# Mutating a minibinder against a bifunctional deaminase-reductase domain protein

Target, a bifunctional deaminase-reductase domain protein: MGKVIIGATVSLDGFMNDRHGDISRLYPDFEALRKTEMLQEEIRTTGAVVMGRRSYDMGEGDLTDYEYQVPIFVLTHTVPEKKVKGENDHLRVTFVTDGIESAFQQAKAAAGEKQVTVVGGADTAQQCLRAGLVDEIHMGVVPVLFGEGLRFFAPLVNEQLQLEKIRVFESPTRTDLWFRVAK

Starting binder: MIENLKELSDELVDVGFSKEDISQIFFKLEENGFSLFFADRIYKIVEKNRDKSPKEILKIIEELQKKD

Predicted starting complex, target first:
């Protein structure tokens, strides 16, 4: 059964943006990011994606050339009227209107033995944590200090969560840390 | 295709965006789960609408963010 993965990119001191709302220092080099072993592994091992409606809408309903060529499950209250573009034999979009548990049941079935990757920000990740659905947390740490900003894990859902380190990926621009959530 | 968020920021300044406007756009990328794909989509929206004011472009981006 596929593992459910959440993740984010943060500064060394744990912030998703600086006090001005700026994230640009977290993403200094797109080509370097694209070439990381971490990102190539995430794409290779993903069998399905679960994303929120806000994330889906950012693509204007067009997933042509989306990096995850797999089934996509969109959590939404209503099915959009505009037809999805970019569907193919591998990427099919399903709009799920009956809750987060249904979305992950379908995504796990579609993913088989591969992982289910959650696409979304801190709010989406918190929903998954509250539902007890998260198997792994994947964090990218960029060598910058923000001093203040938005924290990915605030508020903390469960202070008793235990994490086990499973992998570290090194690259010139970031360190990626993968943890298993102990059950 | 942009190579980093500084390039996107510079393009937005050229179109007339203030630092506050740029921060709002970048926060939407982070708020919805940053990816290279979505960063490119935001860039394409700006390019497609270079004839509009920054406020109009921000409204286009905000209207994509349908409320649940």
């Amino acid at each position: 059964m596929g593992k459910v993965i959440i993740g984010a990119t943060v500064s060394l001191d744990g912030f998703m943006n600086d006090r001005h709302g700026d994230i640009s220092r977290l993403y200094p080099d797109f080509e370097a990011l694209r070439k990381t072993e971490m990102l190539q592994e995430e794409i290779r091992t993903t069998g399905a994606v679960v994303m929120g409606r806000r994330s889906y809408d950012m693509g204007e309903g067009d997933l042509t050339d989306y990096e995850y060529q797999v089934p996509i499950f969109v959590l939404t209250h209503t099915v959009p009227e505009k037809k999805v573009k970019g569907e193919n034999d591998h990427l099919r979009v399903t709009f799920v209107t009956d809750g987060i548990e249904s979305a992950f049941q379908q995504a796990k079935a579609a993913a088989g033995e591969k992982q289910v990757t959650v696409v979304g920000g801190a709010d989406t990740a918190q929903q998954c944590l509250r539902a007890g659905l998260v198997d792994e947390i994947h964090m990218g740490v960029v060598p910058v200090l923000f001093g203040e900003g938005l924290r990915f894990f605030a508020p903390l859902v469960n202070e008793q969560l235990q994490l086990e380190k499973i992998r570290v990926f090194e690259s010139p621009t970031r360190t990626d840390l993968w943890f298993r959530v102990a059950k | 295709m942009i190579e980093n968020l500084k390039e996107l920021s510079d393009e937005l300044v050229d179109v007339g965006f203030s630092k506050e406007d740029i921060s709002q756009i970048f926060f939407k990328l982070e708020e919805n789960g940053f990816s290279l794909f979505f960063a490119d989509r935001i860039y394409k929206i700006v390019e497609k609408n270079r004839d509009k004011s920054p406020k109009e472009i921000l409204k286009i981006i905000e209207e994509l963010q349908k409320k649940d």

All structures and effects here come from a predictive model, not measurement, and real binding may differ.

Step 1. F38Q sharply lowers predicted affinity. In the binder's third helix, Phe38 rests against the target's Ser55, Met58 and Gly59, and with glutamine the model finds no reliable binding arrangement. A polar amide is probably a poor substitute for a broad ring beside methionine. The starting design remains the baseline.

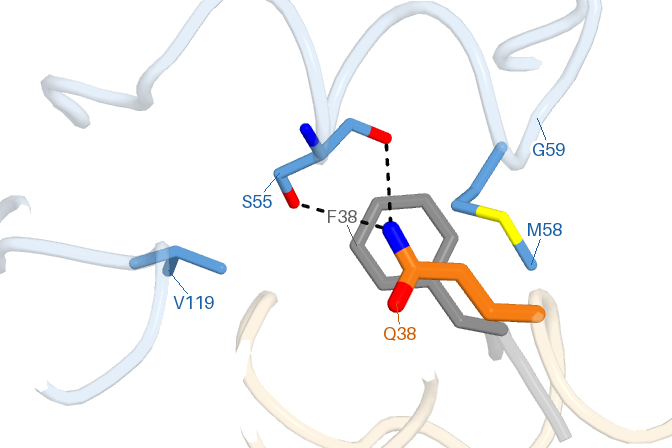
F38Q, with the old side chain gray, the new one orange, and target residues Ser55, Met58, Gly59 and Val119 blue. Each close-up shows one of several predicted models, with close polar atoms joined by dashes; the text counts only contacts that most of the models share.

Step 2. With E30L, predicted affinity rises greatly. Glu30, in the second helix, lies against the target's Met16 and Ile23 and hydrogen-bonds to its Tyr27. Leucine gives up that bond, keeps the nonpolar contacts and adds target Asn17, while binder Ser23 loses a hydrogen bond to the backbone of target His20. Removing a charge from greasy surroundings likely outweighs these losses. E30L joins the baseline.

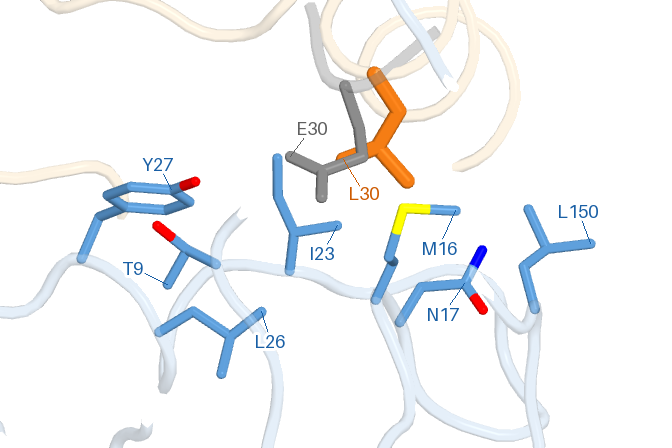
E30L among target residues including Met16, Asn17, Ile23 and Tyr27.

Step 3. F26K and G33L together bring a large fall in predicted affinity. Phe26, in the second helix, covers the target's Asp22 and Ile23, and Gly33, in the following loop, just grazes target residues Val119 to Gly121. The variant cannot be placed with confidence. Losing the ring or crowding the loop could be responsible, and neither mutation is kept.

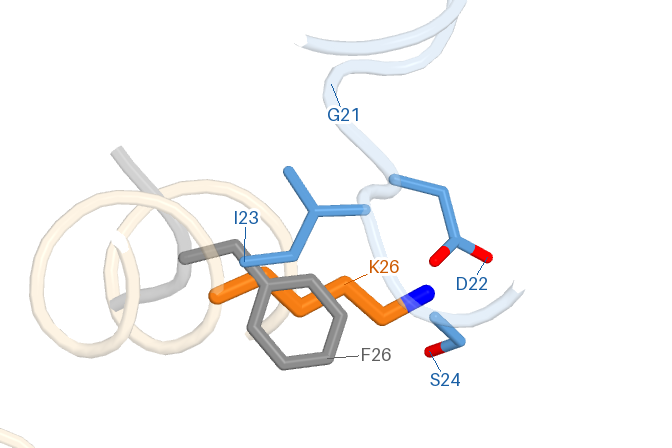
F26K laid onto the earlier design's pose, near target Asp22 and Ile23.

Step 4. Predicted affinity falls with L29F. Leu29, in the second helix, only brushes target Met58, whereas phenylalanine meets both Met58 and Ile23. However, binder Phe34 loses touch with that same Ile23, and binder Ser23 with target Gly21. The larger ring may gain its contacts at its neighbors' expense, and Leu29 stays.

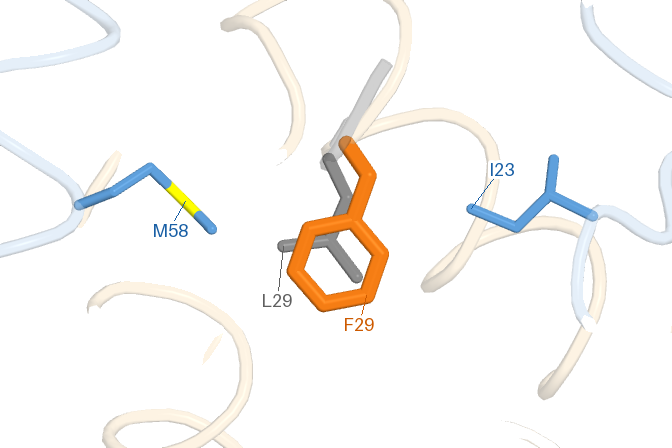
L29F beside target Ile23 and Met58.

Step 5. F26V sends predicted affinity steeply down, and no dependable complex emerges. Valine is nonpolar, but probably too short to cover the target's Asp22 and Ile23 as the ring does. The baseline keeps Phe26.

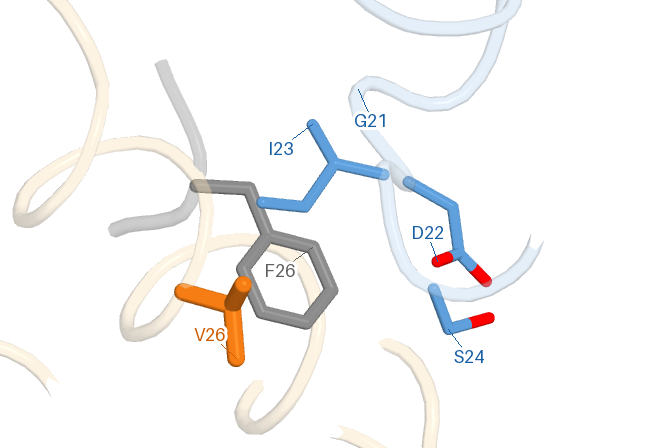
F26V with target residues Gly21 to Ser24.

Step 6. For F37L, the fall in predicted affinity is large. Phe37, in the third helix, sits against a target loop at Leu63, Asp65 and Tyr66, and with leucine the binder's placement becomes uncertain. This site seems to need the size or flat face of the ring, so the mutation is dropped.

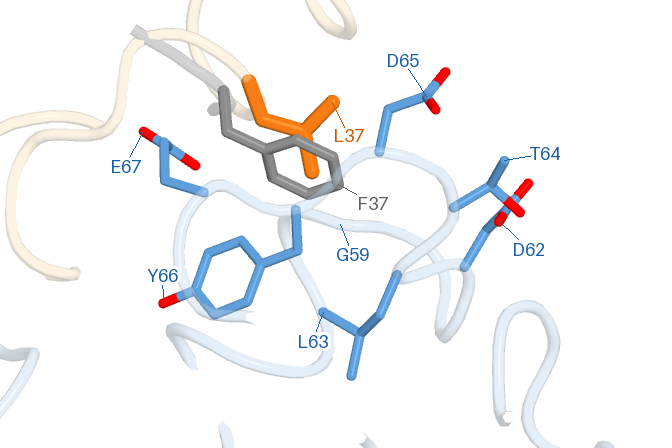
F37L near target Leu63, Asp65 and Tyr66.

Step 7. F26I also cuts predicted affinity heavily, leaving no trustworthy arrangement. Isoleucine is larger than valine, yet it too cannot replace the ring over target Asp22 and Ile23. Both branch close to the backbone, so their shape may matter along with their size. Phe26 is retained.

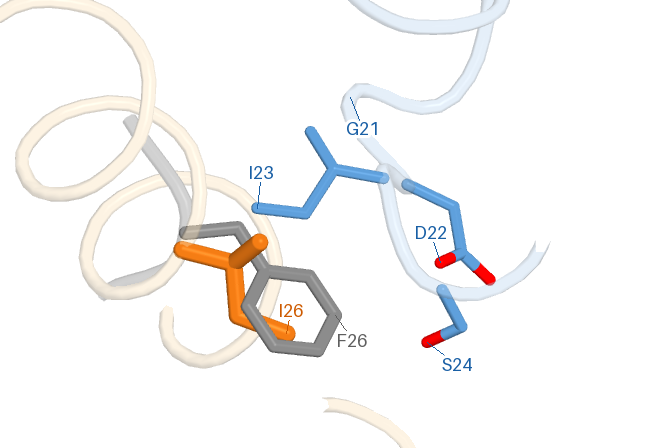
F26I laid onto the earlier design's pose, with target residues Gly21 to Ser24.

Step 8. Under S35K, predicted affinity falls a long way. Ser35, in the loop before the third helix, is in marginal contact with target Glu67. Lysine instead lies against target Val119, and binder Phe34 parts from target Ile23, although hydrogen bonds appear elsewhere. The contacts do not fully explain so large a loss, but a charge beside valine may be costly. Ser35 stays.

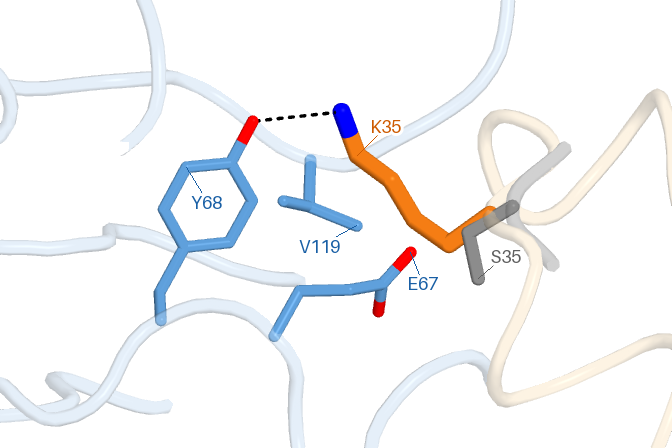
S35K with target Glu67, Tyr68 and Val119.

Step 9. Pairing F37R with Q65D lowers predicted affinity drastically, and the model cannot settle on a complex. The mutations remove the ring that meets target Leu63, Asp65 and Tyr66, and the fourth-helix glutamine that hydrogen-bonds to the backbone of target Arg54. Step 6 makes the lost ring a plausible cause, but Q65D is not tested alone. Both are discarded.

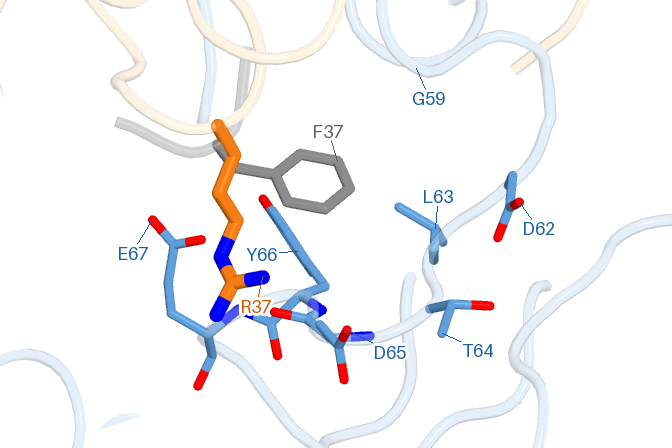
F37R laid onto the earlier design's pose, near target Leu63, Asp65 and Tyr66.

Step 10. L5M raises predicted affinity. At this first-helix position, both side chains contact the target's Ile23, Ser24, Tyr27 and Phe30, and the backbone hydrogen bond to Tyr27 persists. Flexible methionine may fit the patch more comfortably. Elsewhere, binder Leu29 closes onto target Met58, and binder Lys28 is no longer near the like charge of target Arg54. Met5 is carried forward.

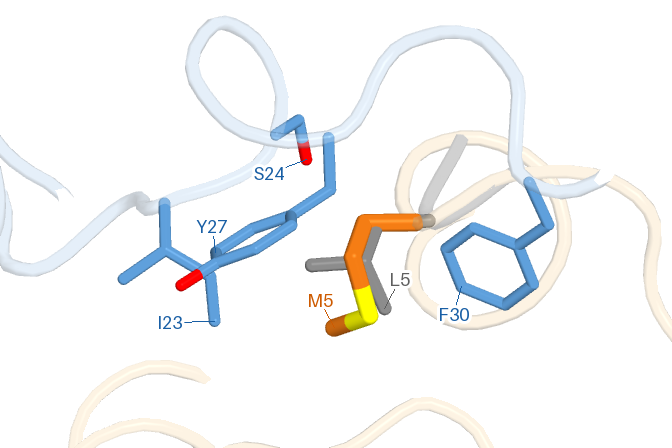
L5M with target Ile23, Ser24, Tyr27 and Phe30.

Step 11. Predicted affinity rises again with K28I. Both residues at this second-helix position only skim target Met58, so direct contact explains little. Farther away, binder Lys67 gains contact with target Asp57, and binder Gln65 trades its hydrogen bond to target Arg54 for simple contact. The benefit may be indirect, and Ile28 enters the baseline.

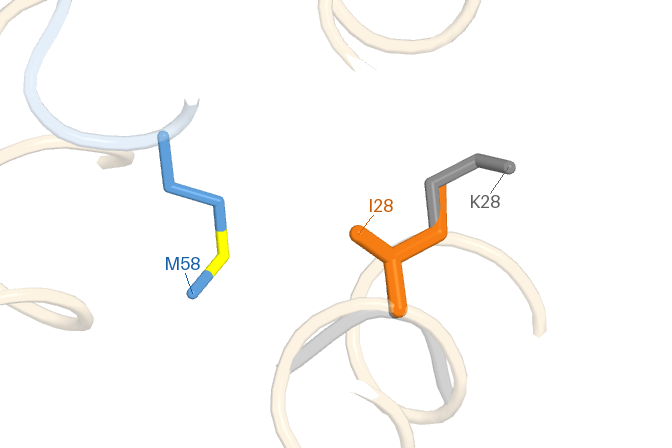
K28I near target Met58.

Step 12. R41K leaves predicted affinity essentially unchanged. Arg41, in the third helix, touches target Gly59, hydrogen-bonds to the backbone of target Asp62 and Thr64, and forms a salt bridge with Asp62. Lysine retains only the Gly59 contact and the Asp62 backbone bond, so the other interactions appear dispensable. The baseline keeps arginine.

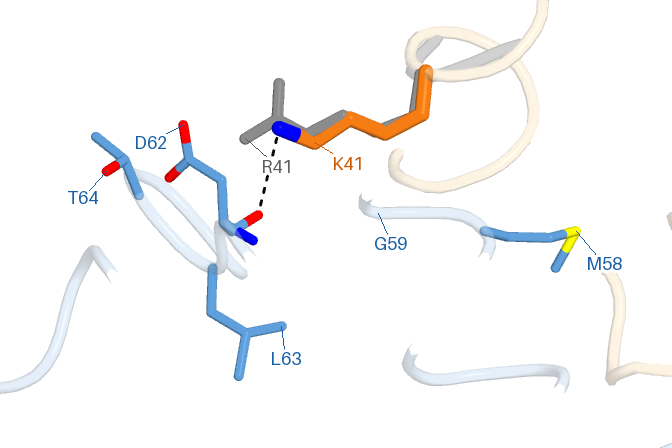
R41K with target residues including Gly59, Asp62 and Thr64.

Step 13. Combining I2P and E3T lifts predicted affinity. In the binder's opening loop, proline touches target Phe30 more lightly than isoleucine does, while binder Met1 moves onto that ring and binder Phe34 leaves it. Threonine preserves the backbone hydrogen bond to Phe30, shedding both a salt bridge with target Arg34 and a likely repulsion from target Glu31. Neither mutation can be credited alone, and both are kept.

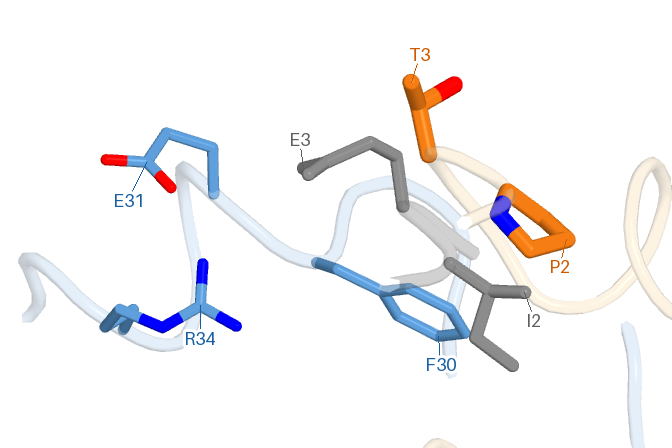
I2P and E3T with target Phe30, Glu31 and Arg34.

Step 14. L36V makes little difference to predicted affinity. Leu36, in the third helix, reaches the target's Phe30, Leu33 and Arg34, while valine reaches only Phe30. Binder Phe38 gains contact with target Tyr66, and binder Phe26 loses target Asp22. The longer reach seems optional, but with no gain, Leu36 stays.

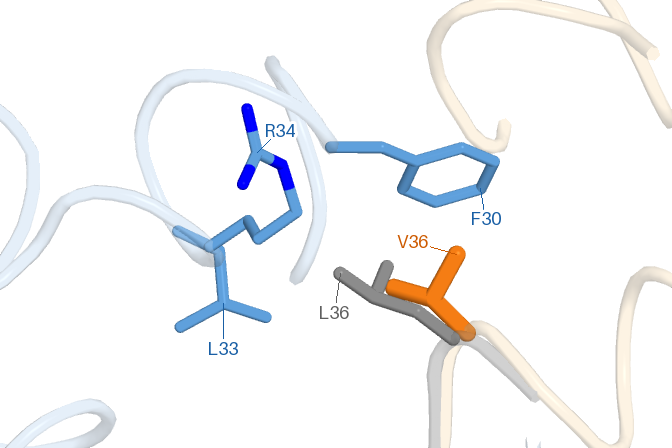
L36V beside target Phe30, Leu33 and Arg34.

Step 15. With T3E and M5I, predicted affinity holds about level. Glu3 keeps the backbone hydrogen bond to target Phe30, and Ile5 meets the same target residues as methionine. Both positions appear to allow some variety, although opposing effects could be cancelling. The baseline is unchanged.

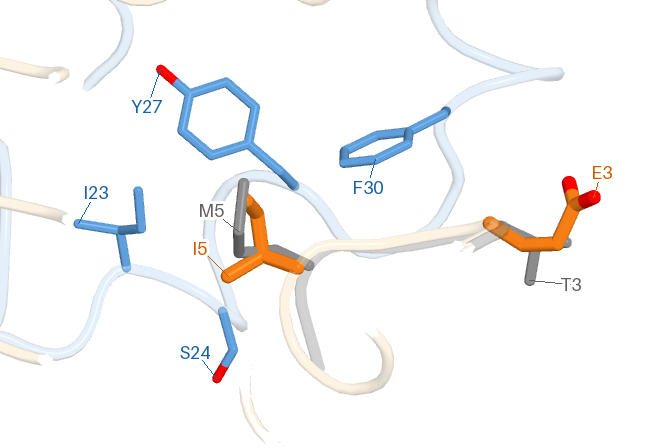
T3E and M5I with target Ile23, Ser24, Tyr27 and Phe30.

Step 16. I45Y lowers predicted affinity. Like isoleucine, tyrosine at this third-helix position leans on target Glu60, but binder Leu64 loses contact with that residue. Binder Met5 and Lys67 also part from target Tyr27 and Asp57, respectively. The bulky ring may shift the binder as a whole, and Ile45 is retained.

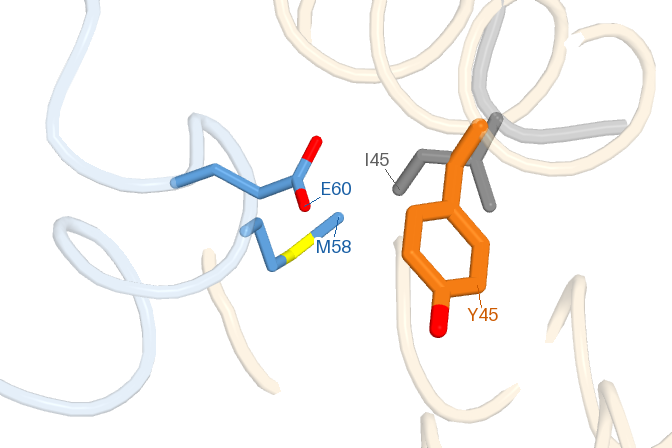
I45Y with target Met58 and Glu60.

The best design comes from step 13 and carries I2P, E3T, L5M, K28I and E30L. Its interface is modelled with confidence, and its predicted affinity is far above the starting design's.

Final binder: MPTNMKELSDELVDVGFSKEDISQIFFILLENGFSLFFADRIYKIVEKNRDKSPKEILKIIEELQKKD

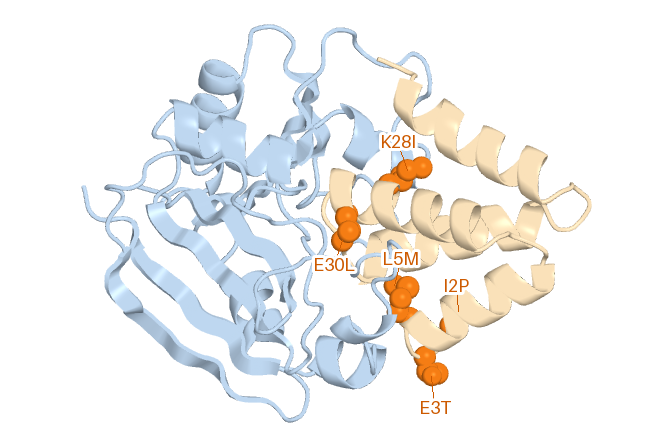
The final complex, with the target pale blue, the binder pale orange, and side chains that differ from the start as orange spheres.

For this target, the predictions favor aromatic rings at binder positions 26, 37 and 38: Phe26 over target Asp22 and Ile23, Phe37 against target Leu63, Asp65 and Tyr66, and Phe38 against target Ser55 and Met58. They also favor nonpolar Leu30 beside target Met16 and Ile23, methionine or perhaps isoleucine at binder position 5 by target Tyr27 and Phe30, and isoleucine over lysine at binder position 28.

The binder's opening loop does well with Pro2 and Thr3, and every variant there keeps the backbone bond to target Phe30. Binder position 36 tolerates valine, and position 41 accepts arginine or lysine. The predictions argue against replacing the key rings with aliphatic or polar side chains, putting glutamate at 30 or lysine at 35, and adding aromatic bulk at 29 or 45.